# Minibinder mutations at the surface of a Fimbriiglobus ruber protein

## The starting interface

The target is a carboxypeptidase regulatory-like domain-containing protein from Fimbriiglobus ruber, possibly a single domain of it, and the binder is a helical protein of 83 residues. All structures here are modelled, and every verdict on binding comes from computation rather than measurement.

Target sequence: MVGLAGCGKSGPKTYPVALKLDIDGGSPSSLAGSTIEVMRENDPATRASGEIHADGTASVETLQAGVLYKGAIEGKYLVRIIPTDDDKEARRRAVQAMGTRYRRFETSGLTFQVPASGEVNLKLTAH

Starting design: NDLKDFEKIKKFFKKNKNGILYYKKFQRLYSLEKSGIEDEEEYKAIAQAFSLEILEELEKIDFSSRIFKRIIKRLIEIKKKLQ

The two are predicted to dock like this:
Amino acid sequence: MVGLAGCGKSGPKTYPVALKLDIDGGSPSSLAGSTIEVMRENDPATRASGEIHADGTASVETLQAGVLYKGAIEGKYLVRIIPTDDDKEARRRAVQAMGTRYRRFETSGLTFQVPASGEVNLKLTAH
Amino acid sequence: NDLKDFEKIKKFFKKNKNGILYYKKFQRLYSLEKSGIEDEEEYKAIAQAFSLEILEELEKIDFSSRIFKRIIKRLIEIKKKLQ
């Protein structure tokens, strides 16, 4: 008997990624509601993202061709933070806390490896 | 004018699985278009997140804004080129 009932496609292998952001000289609560976006080095189409919580934690997910995968595909990642647009006061706090450095992958300087053994700590410098 | 089109987009994505993620990505592209910033890498990355089926459903919405229409058409063009 031949089973042909399954989907013809399998998604990418992803690995859980738990991030913890800390702001030297500030509070990670200033980034609550903003998005951390991570981009695989030398592969700008491979991205994952997550919401930053008030304690500075974020879990990332990979959305690809309409399907959501928890975590990120294996590789070395660059990091940026996209300030929230849903609340003008929250956006102002986020922009003040991170400055301009962390808004672009090329200026951020933050990187990490997937898979990671445990929580990935990312330390942002106050400007 | 753009407020009514944003309500249409919000309503569409609210009915779709993972709609909030799509809405935030759409807001990102709208911000780029409004600012006149050309960023092909951002368009390609965001197009990767969408399925062509979702983009074609979006194209059926009667938007008044040329920015909304341009974003959707551009995403569809990129998605078709990647085939």

The binder sits against the target mainly through helices 2 and 3. On helix 2, Leu21 and Tyr22 cover target Leu63, and Leu21 also meets target Leu68, as does the nearby loop residue Asn18. Binder Arg28 rests against target Ile82, close to the like charge of target Arg80.

On helix 3, Glu41 touches target Pro44, while Glu42 forms salt bridges with target Arg47 and Arg80 and lies near target Glu37. Binder Ala45 lies against target Arg47, and binder Ala49 against target Leu63. The backbone of binder Gln48 hydrogen-bonds to that of target Ala65, and the backbone of Ala49 to target Ala65 and Gly66.

Each design is compared with the parent sequence, meaning the best one up to that point. Mutations always refer to the binder.

## Helix 3 and the target's Leu63–Gly66 segment

Ala49→Met is computed to be unfavorable. Methionine keeps alanine's backbone hydrogen bonds and its contact with target Leu63, and also reaches target Arg47. Elsewhere, binder Lys25 gains a salt bridge with target Glu37, while binder Glu41 leaves target Pro44. The longer side chain may be crowding a close-fitting spot.

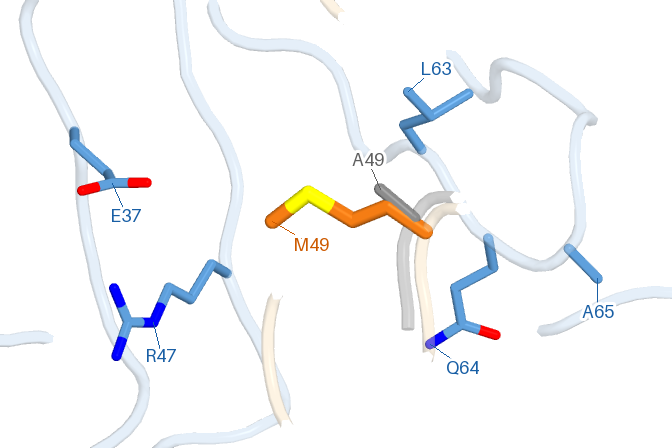
Ala49→Met near target Arg47 and Leu63, with the old side chain in gray, the new one in orange and target residues in blue. In every panel, a dashed line is a polar contact in that particular model; the text goes by what most predictions agree on, which may be fewer bonds.

With Gln48→Phe, the design is predicted to bind more tightly. Glutamine offered only its backbone hydrogen bond to target Ala65. Phenylalanine retains that bond and lays its ring against target Ala45 and Gln64, plausibly burying more surface. This design becomes the parent sequence.

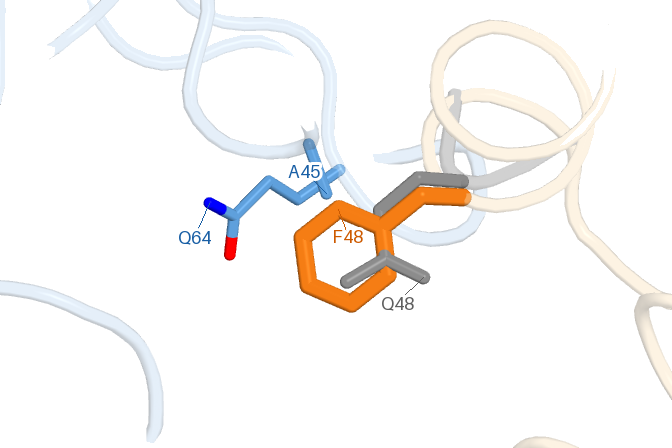
Gln48→Phe beside target Ala45 and Gln64.

Ala49→Met, now alongside Phe48, is computed to be strongly unfavorable. Where alanine sat against target Leu63 and bonded to the adjoining loop, methionine leaves the model without a reliable placement for the binder. This is consistent with limited room at position 49.

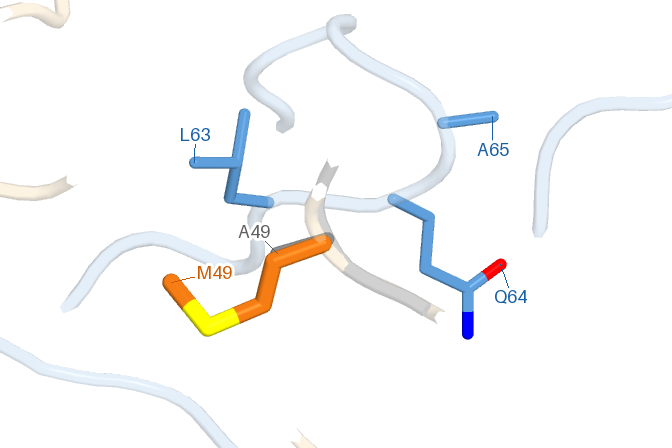
Ala49→Met with target Leu63, Gln64 and Ala65.

A design combining Tyr22→Ser and Ala45→Phe is predicted to bind far more weakly. No dependable arrangement of the complex emerges. Serine removes the ring that covered target Leu63, and phenylalanine adds bulk where alanine met target Arg47. Either could be responsible, and this design cannot separate them.

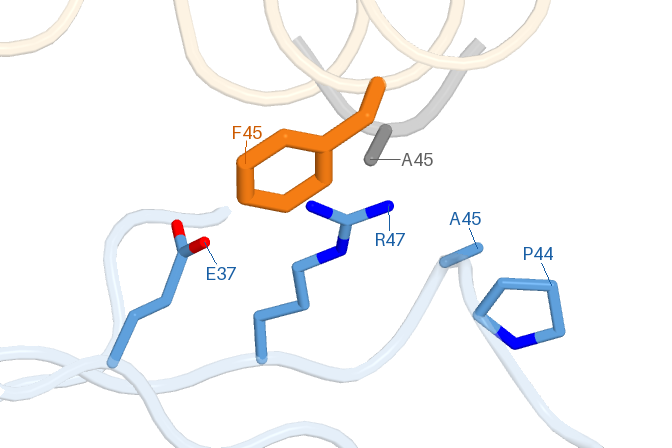
Ala45→Phe near target Glu37, Pro44, Ala45 and Arg47.

Phe48→Pro is also computed to be highly unfavorable. The binder's position becomes uncertain. Proline gives up the ring that met target Ala45 and Gln64 and, lacking an amide hydrogen, may distort helix 3 just where its backbone bonds to target Ala65.

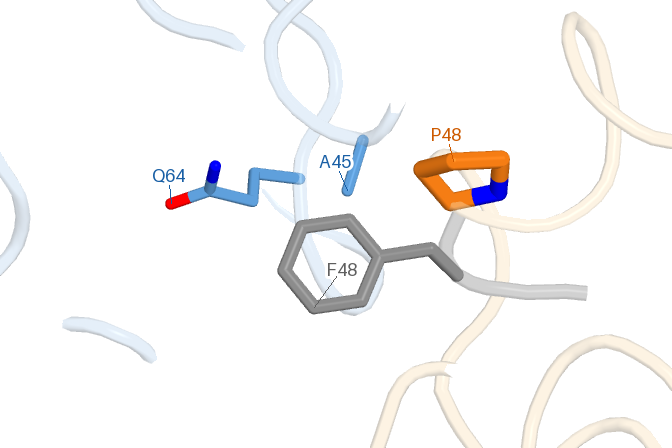
Phe48→Pro beside target Ala45 and Gln64.

## The charged patch and the end of helix 3

The Glu42→Met design is predicted to bind much more weakly. Methionine touches target Ile82 but cannot replace glutamate's salt bridges to target Arg47 and Arg80. The binder shifts: its Asp39 now pairs with Arg80, its Glu41 trades target Pro44 for Arg47 and Phe105, and its Phe48 leaves target Gln64. The acid at position 42 appears to hold the binder in register, despite lying near target Glu37.

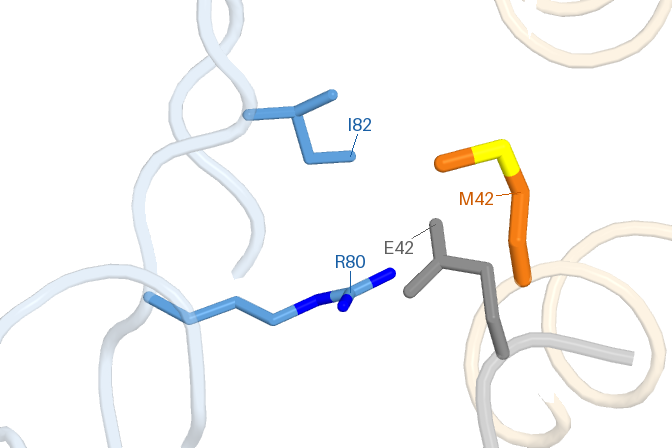
Glu42→Met near target Arg80 and Ile82, with the old binder laid onto the new pose.

Phe48→Leu is computed to be very unfavorable. The model no longer settles on a binding mode, although leucine is hydrophobic and suits helices. Its branched shape may fit target Ala45 and Gln64 less well than a flat ring, but the contacts do not explain so large an effect.

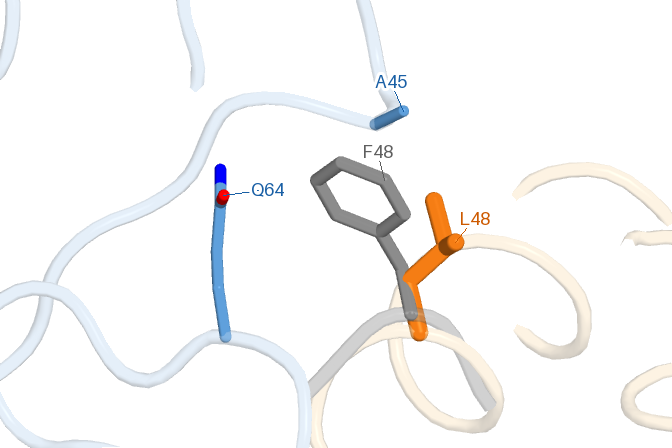
Phe48→Leu beside target Ala45 and Gln64.

Ser51→Pro, in the loop after helix 3, is computed to be favorable. Serine only grazed target Ala65 and Gly66, whereas proline sits against both, although binder Asn18 loses its contact with target Leu68. A less polar side chain may suit this small-residue loop of the target. Pro51 joins Phe48 in the parent sequence.

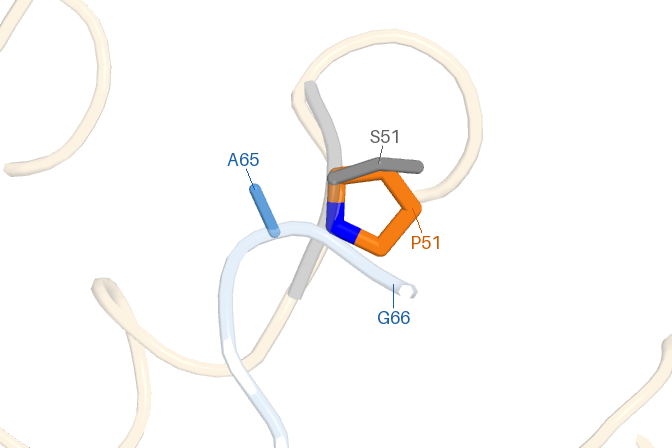
Ser51→Pro next to target Ala65 and Gly66.

On this parent, the Ala49→Met design is predicted to bind far more weakly. Methionine again adds target Arg47 to alanine's contacts, and binder Lys25 pairs with target Glu37. However, binder Arg28 loses both Ile82 and the salt bridge it makes with Glu37 in the parent, and Phe48 parts from target Ala45. The added bulk seems to be accommodated at its neighbors' expense.

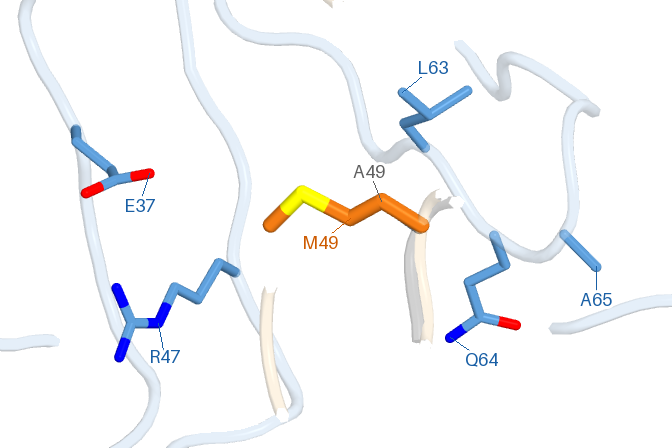
Ala49→Met among target Glu37, Arg47, Leu63, Gln64 and Ala65.

## Side chains along helices 2 and 3

Together, Leu21→Ile and Glu41→Met are computed to be unfavorable. Isoleucine still meets target Leu63 and Leu68, and methionine still meets target Pro44, so the contacts offer no explanation. Isoleucine's lower helix propensity or the loss of glutamate's charge could contribute, but neither mutation is tested alone.

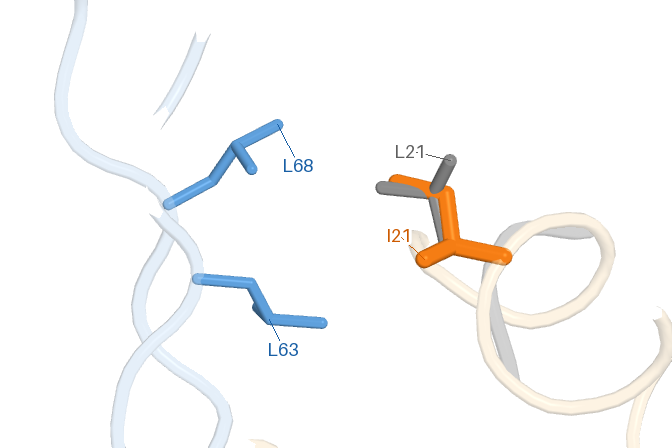
Leu21→Ile against target Leu63 and Leu68.

Phe48→Asn leaves predicted binding about the same. The ring's contacts with target Ala45 and Gln64 disappear, but asparagine hydrogen-bonds to the backbone of that alanine, and the backbone bond to target Ala65 persists. A polar interaction can apparently stand in for aromatic packing here. The parent sequence keeps Phe48.

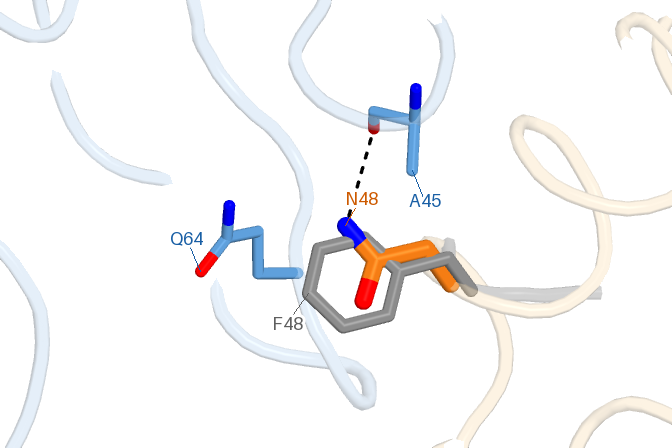
Phe48→Asn beside target Ala45 and Gln64.

For Leu21→Lys, the prediction is much weaker binding. The binder cannot be placed with any certainty. Leucine lay against target Leu63 and Leu68, and a charged side chain is probably costly to bury on that nonpolar patch.

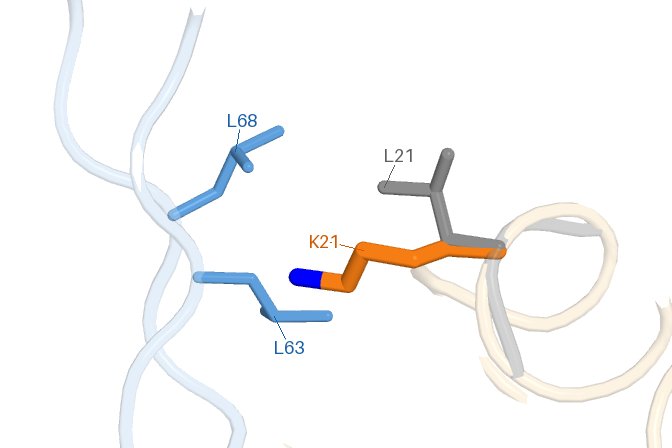
Leu21→Lys near target Leu63 and Leu68, with the variant laid onto the earlier design's pose.

Ala45→Glu is computed to be strongly unfavorable. Glutamate could in principle pair with target Arg47, which the alanine touches, yet no convincing complex results. There may be too little space for it, and the acidic target Glu37 is also nearby.

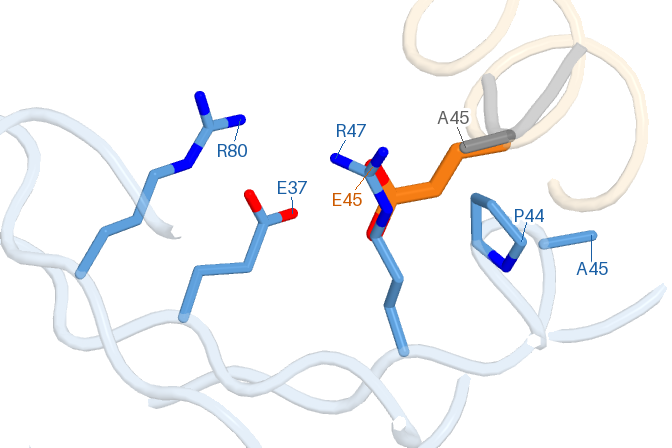
Ala45→Glu near target Glu37, Arg47 and Arg80, with the variant laid onto the earlier design's pose.

## The rim and the core

The design carrying Gln27→Lys and Leu82→Gln is predicted to bind more tightly. On helix 2, glutamine had no persistent partner, whereas lysine forms a salt bridge with target Asp85. Position 82, on helix 5, makes no lasting target contact as either residue. The salt bridge is the more visible explanation, but the mutations are not separated, and both enter the parent sequence.

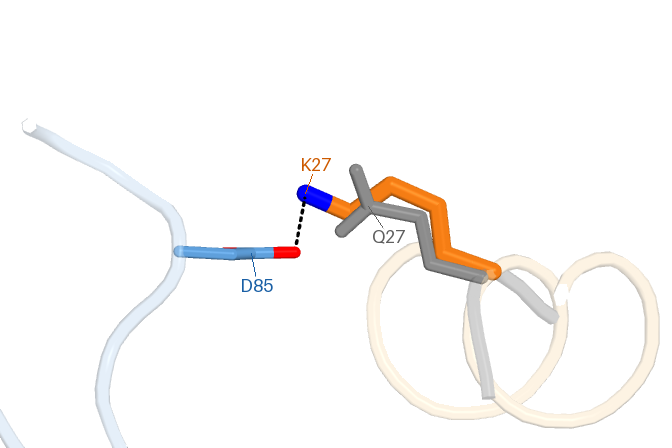
Gln27→Lys with target Asp85.

Leu21→Lys on the new parent is computed to be highly unfavorable. Lysine gives up leucine's contacts with target Leu63 and Leu68 and finds no stable replacement. The binder moves, its Lys27 separates from target Asp85, and its Phe48 loses both target Ala45 and the backbone bond to target Ala65. Leu21 thus appears to anchor contacts well beyond its own.

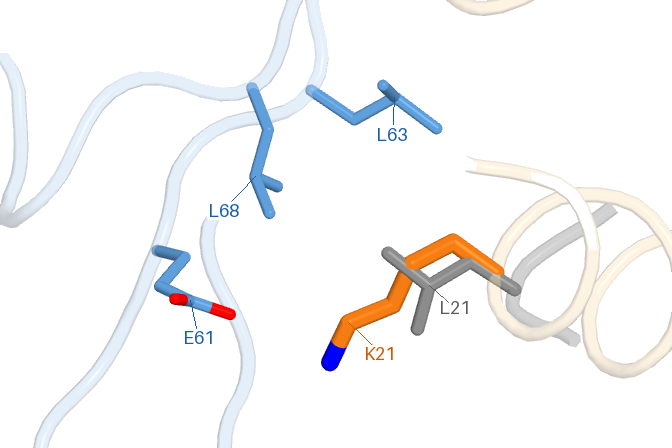
Leu21→Lys near target Glu61, Leu63 and Leu68.

Glu41→Asp is computed to be roughly neutral. The shorter acid keeps the charge and still touches target Pro44, suggesting that exact length matters little here. Glu41 stays in the parent sequence.

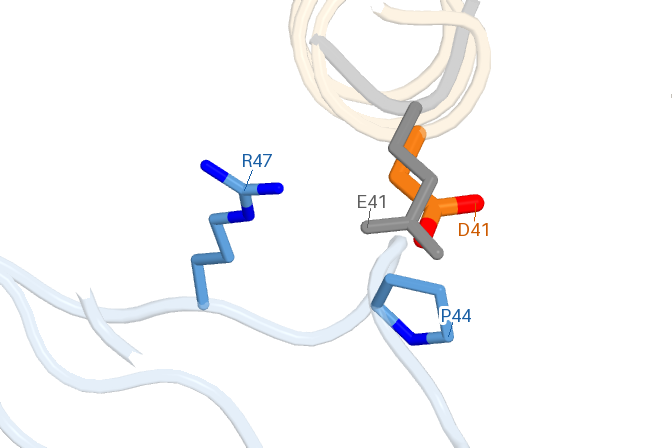
Glu41→Asp near target Pro44 and Arg47.

Ala49→Met, in the presence of Lys27 and Gln82, gives a design predicted to bind more weakly. As before, methionine preserves alanine's contacts and extends to target Arg47, while binder Lys25 pairs with target Glu37. Binder Arg28 loses target Ile82. In none of these backgrounds does the extra reach translate into a predicted gain.

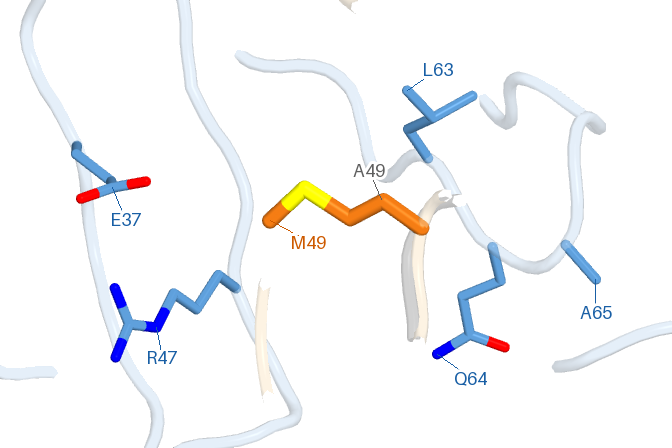
Ala49→Met with target Glu37, Arg47, Leu63, Gln64 and Ala65.

With Ala45→Lys, binding is predicted to be far weaker. The model finds no trustworthy position for the binder. Lysine would bring a positive charge to where alanine met target Arg47, but because glutamate fares similarly, size is the simpler shared explanation.

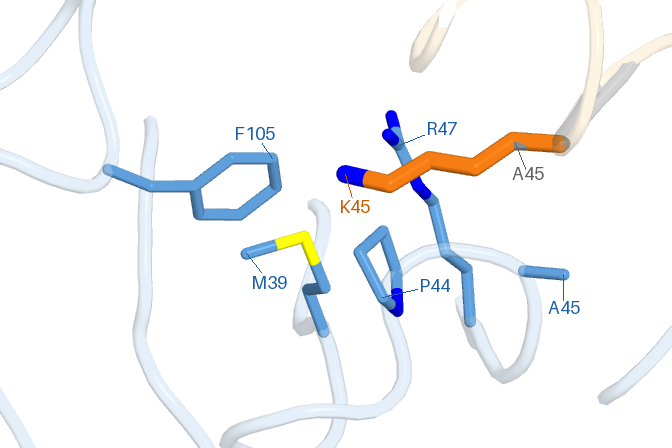
Ala45→Lys near target Met39, Pro44, Arg47 and Phe105, with the variant laid onto the earlier design's pose.

Pro51→Ala makes little difference to predicted binding. Alanine only brushes target Ala65 and Gly66, while binder Asn18 gains a contact with target Leu63. Proline's closer fit therefore seems dispensable and may not be what explains its advantage over serine. The parent sequence retains Pro51.

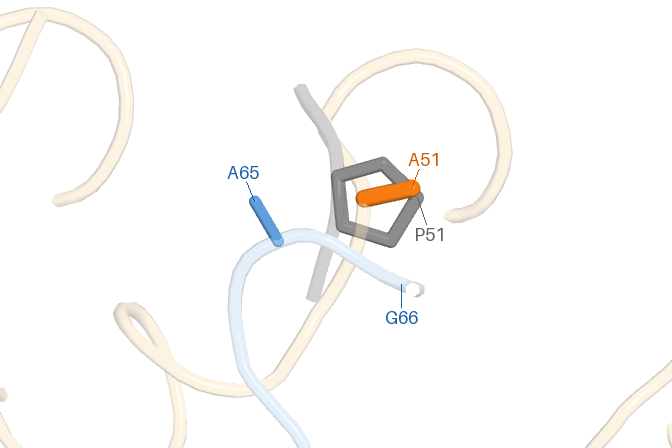
Pro51→Ala next to target Ala65 and Gly66.

## The resulting complex

The best design carries Gln27→Lys, Gln48→Phe, Ser51→Pro and Leu82→Gln. It is predicted to bind far more tightly than the starting design, and its interface is modelled with confidence. Besides the contacts of the mutated residues, binder Arg28 now forms a salt bridge with target Glu37, and binder Asn18 hydrogen-bonds to the backbone of target Gly66.

Final design: NDLKDFEKIKKFFKKNKNGILYYKKFKRLYSLEKSGIEDEEEYKAIAFAFPLEILEELEKIDFSSRIFKRIIKRLIEIKKKQQ

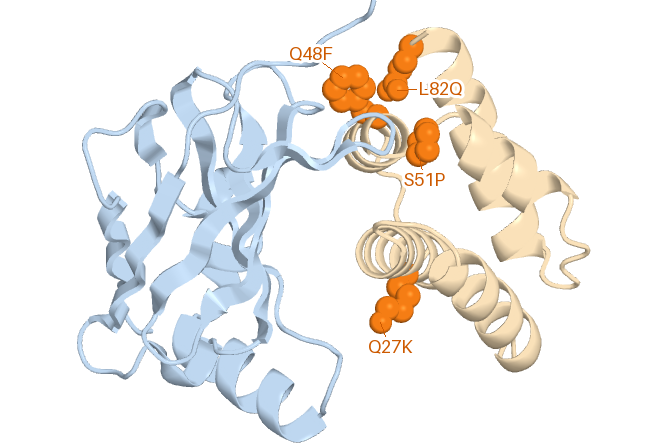
The whole final complex, with the target in pale blue, the binder in pale orange and side chains that differ from the start as orange spheres.

## What the target wants from a binder

The predictions favor nonpolar cover for target Leu63 and Leu68, supplied by binder Leu21 and Tyr22, although the tyrosine's role is not isolated. They also favor an acid at binder position 42, facing target Arg47 and Arg80. Alanine is preferred at binder positions 45 and 49, probably because it lets helix 3 approach closely and bond through its backbone to target Ala65 and Gly66.

Around this core there is some choice. Binder position 48 accepts phenylalanine against target Ala45 and Gln64, or asparagine bonding to the target backbone. Position 51 takes proline or alanine, and position 41 either acid. Lysine at position 27, facing target Asp85, is favored in combination with Gln82.

The predictions argue against lysine at binder position 21, trading the charge at 42 for methionine, long side chains at 45 or 49, and leucine or proline at 48.